User: The target is an RNA-binding S4 domain-containing protein from an Acidobacteriota bacterium.

Target sequence: MRLDLYLKNTRLVKRRSSAKAAVLDGAVLVNGHPGKPGKEVRAGDLLLILEEDGAPVLIRVLREALRPVPKGKEGEFFAVEGGEK

Starting minibinder: SEEMEELVKEISAILDFMEERVKKYFETGNEYIIEIYRAVKNLKKRLKELVKKRDLEKLRKLKRYLEHLKPFLERLEEELEKEKKQ

In silico complex, binder last:
């Protein structure tokens, strides 16, 4: 599924106007490579999400998020790896 | 241009520091260390692209990203040291 949609539906990018903007700024790396909004994201991928004013977030994709993830169900879709949370 | 030259110097120093630190833990096979190693290599390429485009705003963002990524790497390394003591 698209990287920008995954970030939007999981709410992993909260502090920017859109997930697409974050990706275009180079703030999101998929398996160490800077992503593009339409980059394919799969279960098992590692996402490193860089922040200007806080710690980055490193997550493992567990499953696709084709619709907005219900609050409290985020752990079914990704696991926070390394560092805080 | 003077700001750009200073940004490039600072960004390069952070990236070089991180690359050297990651090399120390690379043989552990830790996938987070490998992920950051790849990120550092690709962010060096991005630095060159941003300089070529003279994109000062994104250079400032890249510096801020790295100021937070460096301590993140340091915390991961601390966790790896704890695991060695088991």
């Amino acid at each position: 599924m698209r990287l920008d949609l995954y970030l939007k539906n999981t709410r992993l990018v909260k502090r920017r106007s859109s997930a697409k903007a974050a990706v275009l700024d180079g703030a999101v790396l998929v398996n160490g490579h800077p992503g593009k909004p339409g980059k394919e994201v799969r279960a098992g991928d590692l996402l490193l999400i860089l922040e200007e004013d806080g710690a980055p977030v490193l997550i493992r994709v567990l499953r696709e998020a084709l619709r907005p993830v219900p609050k409290g169900k985020e752990g079914e879709f990704f696991a926070v790896e390394g560092g805080e949370k | 241009s003077e700001e750009m030259e200073e940004l490039v110097k600072e960004i390069s120093a952070i990236l070089d520091f991180m690359e050297e630190r990651v090399k120390k833990y690379f043989e552990t096979g830790n996938e987070y260390i490998i992920e950051i190693y790849r990120a550092v290599k690709n962010l060096k390429k991005r630095l060159k692209e941003l300089v070529k485009k003279r994109d000062l705003e994104k250079l400032r963002k890249l510096k801020r990203y790295l100021e937070h990524l460096k301590p993140f790497l340091e915390r991961l390394e601390e966790e790896l040291e704890k695991e060695k003591k088991q």

All structures and binding effects here are model predictions, and experiments might show something different.

What happens on swapping the binder's alanine 39 to asparagine?

Advisor: This mutant is much less likely to bind, by the model, so the starting design remains the parent. Ala39, on the binder's second helix, lightly touches the target's Leu29, Gly32 and Leu48. With asparagine, no reliable complex is predicted. A larger, polar amide probably fits poorly against those leucines.

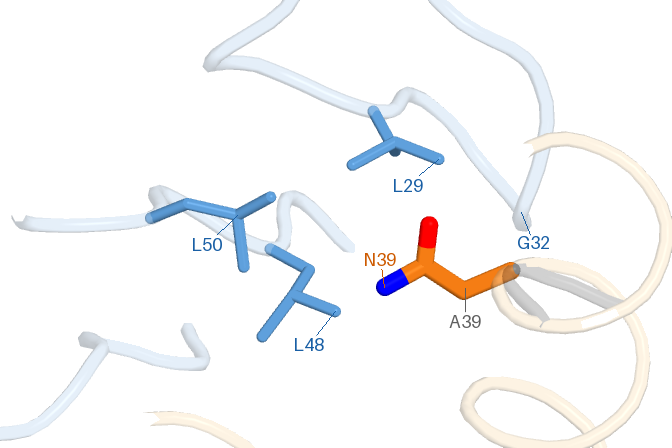
Alanine 39 to asparagine, overlaid on the parent's pose near target Leu29, Gly32, Leu48 and Leu50, with the old side chain gray, the new one orange and the target's residues blue. Throughout, dashed lines are the polar contacts of just the one model drawn; a bond that most other predictions lack is treated as absent in the text.

User: What about glutamate 31 to valine, arginine 46 to tyrosine and leucine 69 to tyrosine?

Advisor: The mutant is expected to be a much weaker binder. In the parent, Glu31 forms a salt bridge with the target's Arg60, Arg46 hydrogen-bonds to its Asp25 backbone, and Leu69, on the third helix, rests against its Leu48, Leu50 and Pro56. The mutant has no dependable placement, and no swap can be singled out.

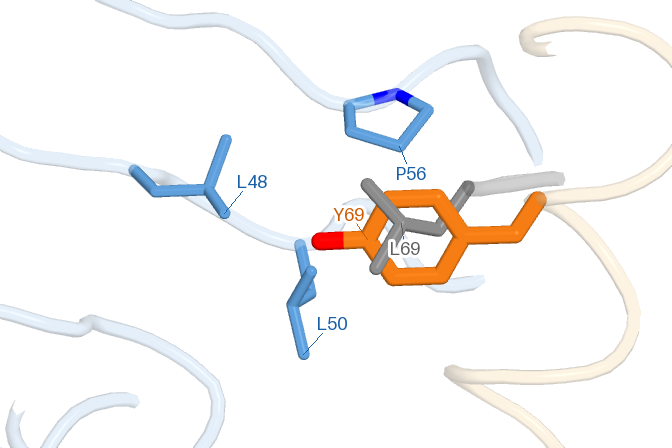
Leucine 69 to tyrosine, beside target Leu48, Leu50 and Pro56.

User: And tyrosine 32 to lysine, alanine 39 to glutamine and tyrosine 65 to glutamate?

Advisor: Binding is far less likely, by the model, and the complex is uncertain. The parent's Tyr32 lies against the target's Leu58, Glu81 and Gly82, while Tyr65 covers its Ala27, Leu50, Glu51 and Glu52. Glutamate may be repelled by that acidic loop, and glutamine may crowd position 39.

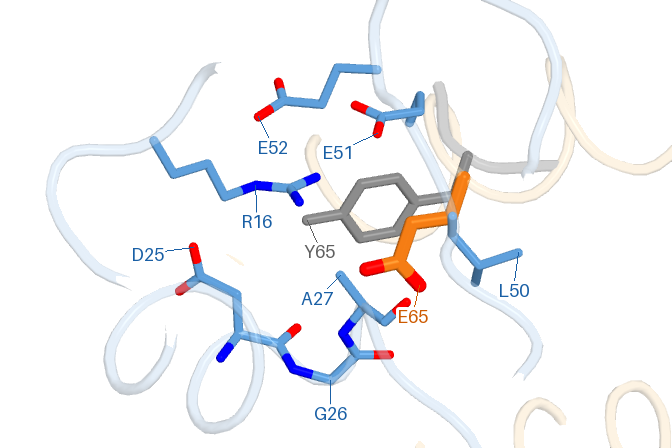
Tyrosine 65 to glutamate, overlaid on the parent's pose near target Ala27, Leu50, Glu51 and Glu52.

User: How about lysine 61 to arginine, tyrosine 65 to alanine and leucine 69 to arginine?

Advisor: This is expected to be a far weaker binder, with no trustworthy pose. Arginine could in principle keep Lys61's salt bridge to the target's Asp25. Likelier culprits are the loss of the Tyr65 ring and a long, charged side chain facing the target's leucines.

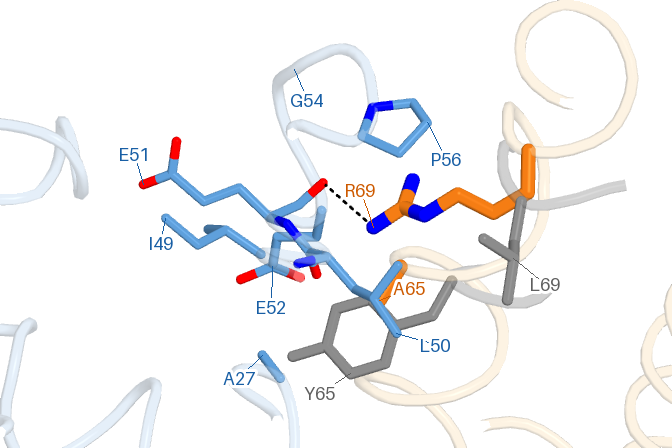
Tyrosine 65 to alanine and leucine 69 to arginine, near target Ala27, Leu50, Glu52 and Pro56.

User: What of tyrosine 32 to alanine, glutamate 35 to arginine and leucine 69 to isoleucine?

Advisor: By the model, the mutant is much less likely to bind, and its position is unresolved. The parent's Glu35 touches the target's Asn31 and Leu46 and hydrogen-bonds to its Gly32 backbone. Arginine could be too long there, while alanine removes the ring at 32 and isoleucine reshapes 69.

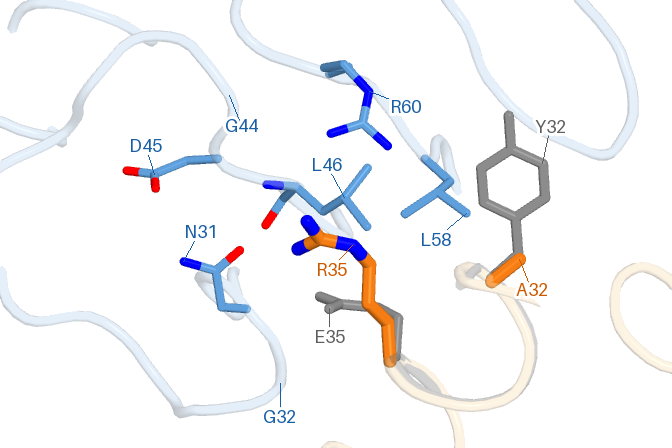
Glutamate 35 to arginine and tyrosine 32 to alanine, overlaid on the parent's pose near target Asn31, Gly32, Leu46 and Leu58.

User: Next, glutamate 31 to leucine, arginine 38 to leucine and arginine 64 to phenylalanine?

Advisor: A much weaker binder is expected. Leu31 meets the target's Leu46 and Glu81, and Phe64 stays against its Glu52, but the salt bridges to its Arg60 and Glu52 disappear. Leu38 only grazes the target's Gly32, where arginine rested. Nonpolar contact seems a poor substitute for these charge pairs.

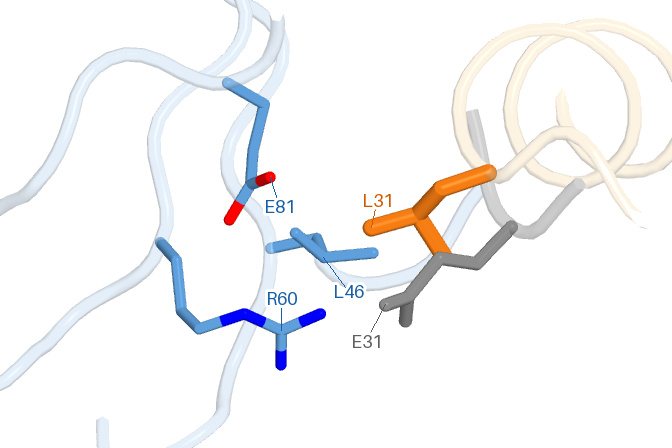
Glutamate 31 to leucine, beside target Leu46, Arg60 and Glu81.

User: And tyrosine 32 to methionine, alanine 39 to valine and lysine 61 to histidine?

Advisor: The model makes binding far less likely and finds no convincing arrangement. Methionine cannot replace Tyr32's hydrogen bond to the target's Glu81, and mostly neutral histidine is a poor partner for its Asp25. Valine adds bulk at 39, though its share is unknown.

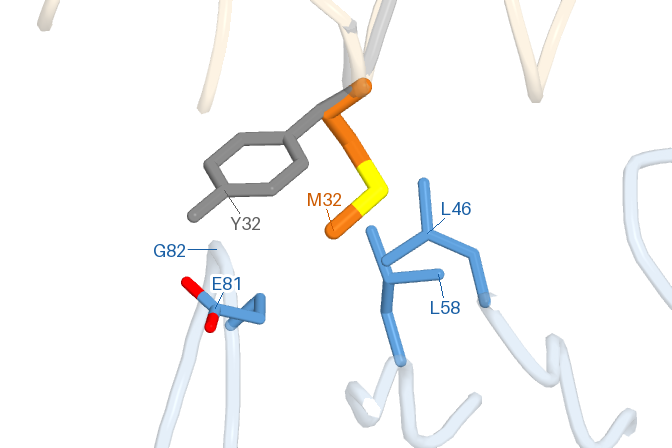
Tyrosine 32 to methionine, overlaid on the parent's pose near target Leu46, Leu58, Glu81 and Gly82.

User: What does arginine 46 to lysine do alone?

Advisor: It is expected to give a weaker binder, so the starting design is still the parent. Lysine loses the hydrogen bond to the target's Asp25 backbone and only brushes its Leu24 and Asp25. The binder's Lys58 gains a salt bridge to that aspartate, apparently without compensating. Arginine's reach and hydrogen-bonding geometry seem to matter beyond its charge.

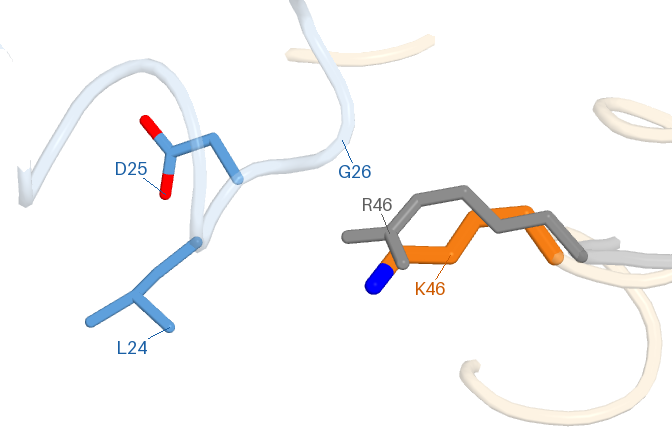
Arginine 46 to lysine, beside target Leu24, Asp25 and Gly26.

User: And glutamate 35 to valine?

Advisor: This mutant is expected to be a stronger binder and becomes the parent. Valine gives up the hydrogen bond to the target's Gly32 but still meets its Asn31 and Leu46. The binder's Tyr32 now reaches that leucine too, and Arg38 hydrogen-bonds to the target's Asn31 backbone. A compact nonpolar group probably suits this spot better than a partly buried charge.

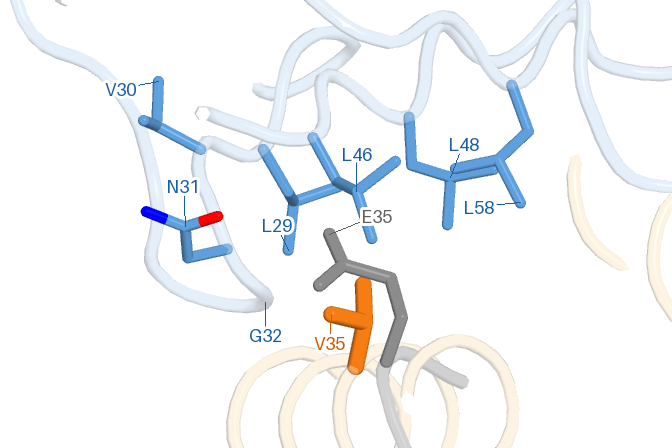
Glutamate 35 to valine, with target residues including Asn31, Gly32 and Leu46.

User: What about leucine 7 to threonine, tyrosine 32 to arginine and glutamate 57 to lysine?

Advisor: Binding is more likely, by the model, and all three pass into the new parent. Arg32 keeps tyrosine's contacts with the target's Leu58 and Glu81, hydrogen-bonds to the latter's backbone, and leaves its Leu46. The binder's Lys61 gains a salt bridge to the target's Glu52. Positions 7 and 57 make no lasting target contact. Added positive charge may suit this acidic surface, but no swap is isolated.

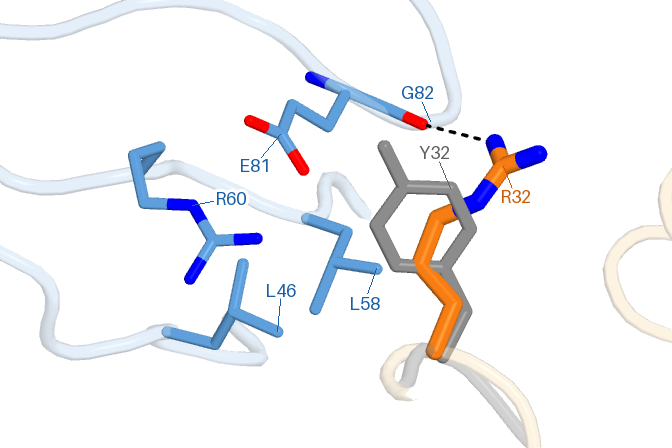
Tyrosine 32 to arginine, near target Leu46, Leu58 and Glu81.

User: How do alanine 39 to threonine, arginine 64 to methionine and arginine 75 to glutamate fare?

Advisor: The mutant is about as likely to bind as the parent, by the model, and is not kept. Thr39 sits more fully against the target's Leu29 and Leu48. Met64 touches its Glu52 without a salt bridge, and Glu75 loses arginine's faint contact with its Ala55. Gains and losses may cancel.

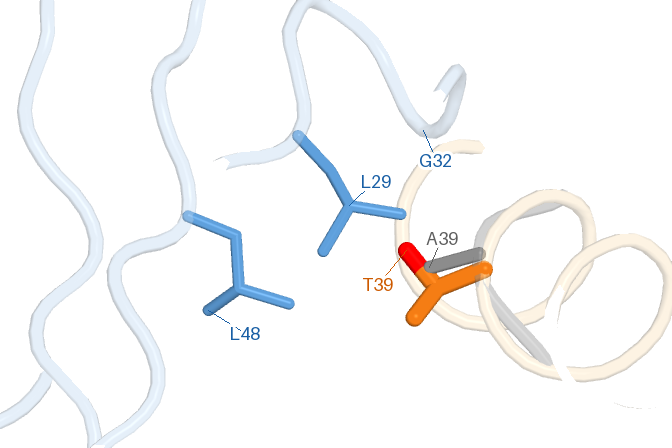
Alanine 39 to threonine, beside target Leu29, Gly32 and Leu48.

User: And glutamate 31 to tryptophan, lysine 61 to tyrosine and histidine 68 to phenylalanine?

Advisor: That is expected to be a much weaker binder. The pose shifts, and position 68 leaves the target's Glu52 to Gly54 loop for a patch including its Leu48, Pro56 and Leu58. Trp31 and Tyr61 forfeit the salt bridges to the target's Arg60, Asp25 and Glu52, and the binder's Arg32 ends up near that arginine, where repulsion is plausible.

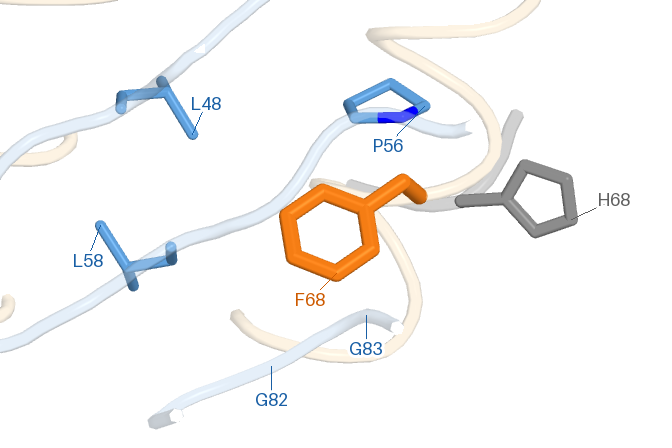
Histidine 68 to phenylalanine, with the parent overlaid on the new pose near target Leu48, Pro56 and Leu58.

User: What about lysine 85 to alanine?

Advisor: It is expected to be neither a stronger nor a weaker binder, and the parent stays. Neither side chain makes steady contact with the target from this end of the third helix.

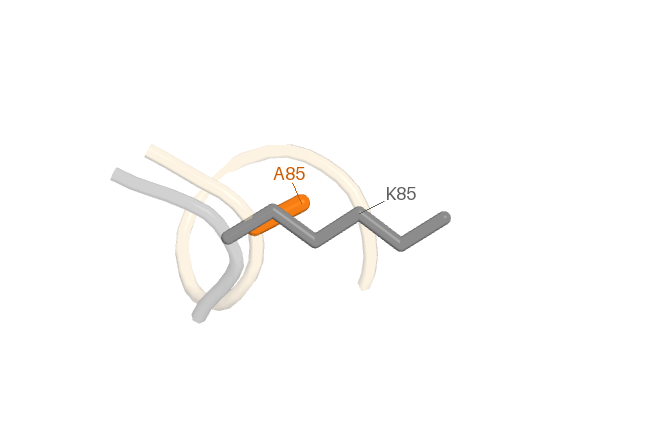
Lysine 85 to alanine, with no target residue close enough to draw.

User: And glutamate 31 to tryptophan, arginine 32 to methionine and asparagine 42 to leucine?

Advisor: By the model, this mutant is far less likely to bind. Trp31 loses the salt bridge to the target's Arg60, and Met32 keeps its Leu58 but not its Glu81. Leu42 touches the target's Leu29 and Pro34 but cannot make asparagine's hydrogen bond to its Gly32. The binder's Arg46 also loses its hydrogen bond. Together these polar losses probably outweigh the new packing.

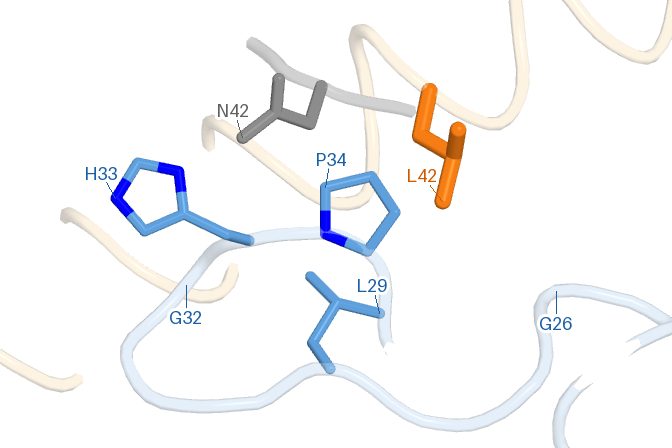
Asparagine 42 to leucine, near target Leu29, Gly32 and Pro34.

User: How about arginine 38 to glutamine, arginine 64 to glutamate and tyrosine 65 to isoleucine?

Advisor: A weaker binder is expected. Gln38 drops the hydrogen bond to the target's Asn31 backbone, and Glu64 puts a like charge where arginine paired with its Glu52. Ile65 retains the target's Leu50 and Glu52 but loses tyrosine's contacts with its Ala27 and Glu51 and a hydrogen bond to its Asp25. Each could contribute.

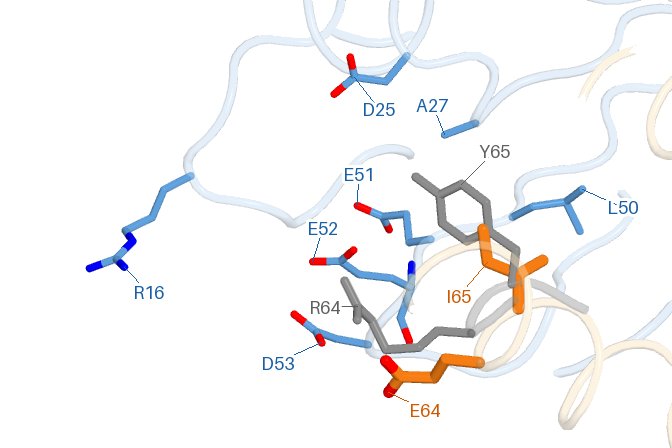
Tyrosine 65 to isoleucine and arginine 64 to glutamate, near target Asp25, Ala27, Leu50 and Glu52.

User: What happens with phenylalanine 26 to leucine, alanine 39 to serine and leucine 69 to histidine?

Advisor: The mutant is more likely to bind, by the model, and takes over as parent. Position 26 makes no steady target contact, and Ser39 touches as lightly as alanine. His69 gives up the target's Leu48 and Leu50 and only skims its Pro56. Meanwhile the binder's Ile36 and Leu43 gain contact with the target's Leu58 and Leu50, respectively. The helices may settle better, but the swapped residues' own contacts do not explain the gain.

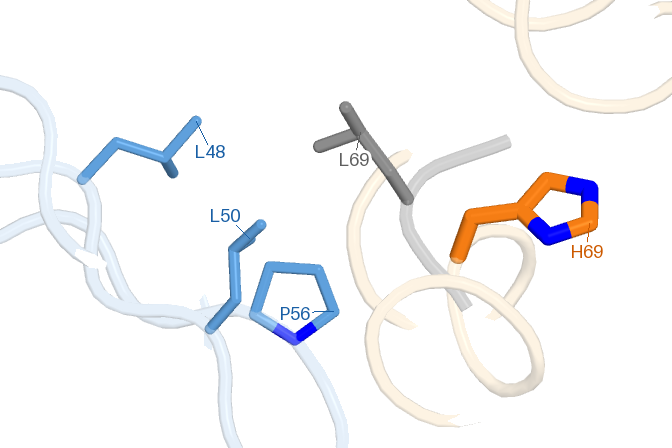
Leucine 69 to histidine, beside target Leu48, Leu50 and Pro56.

User: And glutamate 31 to valine, arginine 46 to alanine and arginine 64 to tyrosine?

Advisor: This one is expected to be a weaker binder than the parent. Val31 keeps the target's Leu46 but not the salt bridge to its Arg60, and Ala46 no longer reaches its Asp25 or Gly26. Both Tyr64 and the binder's Lys61 lack the parent's salt bridges to the target's Glu52. Losing these polar links together is the probable cause.

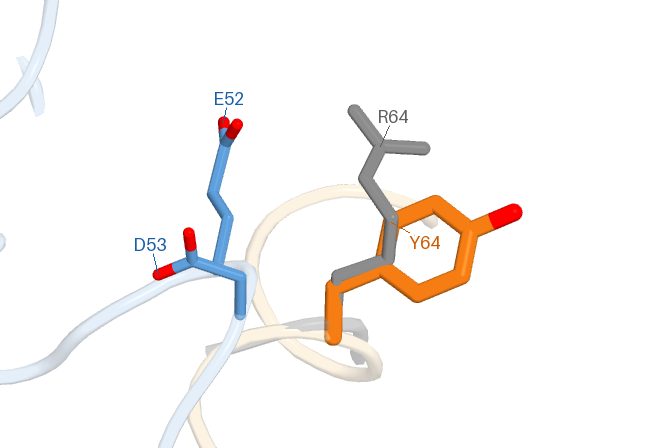
Arginine 64 to tyrosine, beside target Glu52 and Asp53.

User: What about isoleucine 36 to threonine, histidine 68 to threonine and phenylalanine 72 to isoleucine?

Advisor: Binding becomes much less likely, by the model, with no reliable complex, so the parent stands. Its Ile36 meets the target's Leu58, His68 follows the target's Asp53 to Ala55 loop, and Phe72 spans the target's Leu48, Pro56, Val57, Leu58, Gly82 and Gly83. Shrinking all three probably removes too much packing.

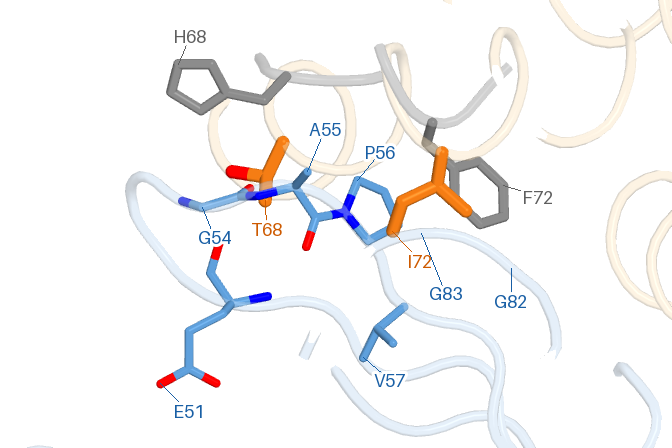
Phenylalanine 72 to isoleucine and histidine 68 to threonine, overlaid on the parent's pose near target Gly54, Ala55, Pro56 and Gly82.

User: Which design is best overall, and what does this target want?

Advisor: The best is that last parent, which carries Thr7, Leu26, Arg32, Val35, Ser39, Lys57 and His69. It is expected to be a much stronger binder than the starting design, and its interface is confidently predicted.

Final sequence: SEEMEETVKEISAILDFMEERVKKYLETGNERIIVIYRSVKNLKKRLKELVKKRDLKKLRKLKRYLEHHKPFLERLEEELEKEKKQ

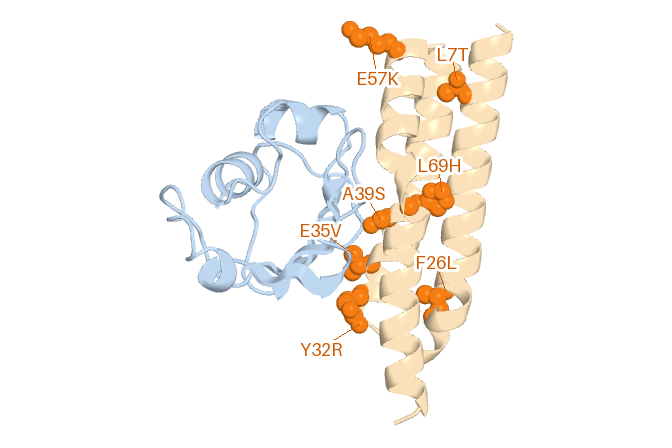
The final complex, with the target pale blue, the binder pale orange and the side chains that differ from the start as orange spheres.

The predictions favor two helices laying nonpolar side chains over the target's leucine-rich strands. Val35 meets the target's Leu46, Ile36 its Leu58, and Leu43 its Leu29 and Leu50, while the rings of Tyr65 and Phe72 cover broad patches. Position 39 seems to need a small side chain: alanine, serine and threonine are accommodated, whereas asparagine alone is very costly.

Around that center, the predictions favor polar partners. The binder's Glu31 pairs with the target's Arg60, Lys61 with its Asp25 and Glu52, Arg64 with its Glu52, and Arg75 with its Glu84, although one mutant changes both 64 and 75 without net cost. The binder's Arg32, Arg38, Asn42 and Arg46 hydrogen-bond to the target's backbone, and at 46 even lysine falls short.

The predictions argue against trading several of these polar links for hydrophobic bulk, shrinking the rings at 65 and 72, or putting acidic residues at 64 and 65 beside the target's acidic loop. Those cautions rest on combined swaps, so they are less certain than the single-swap findings at positions 35, 39 and 46.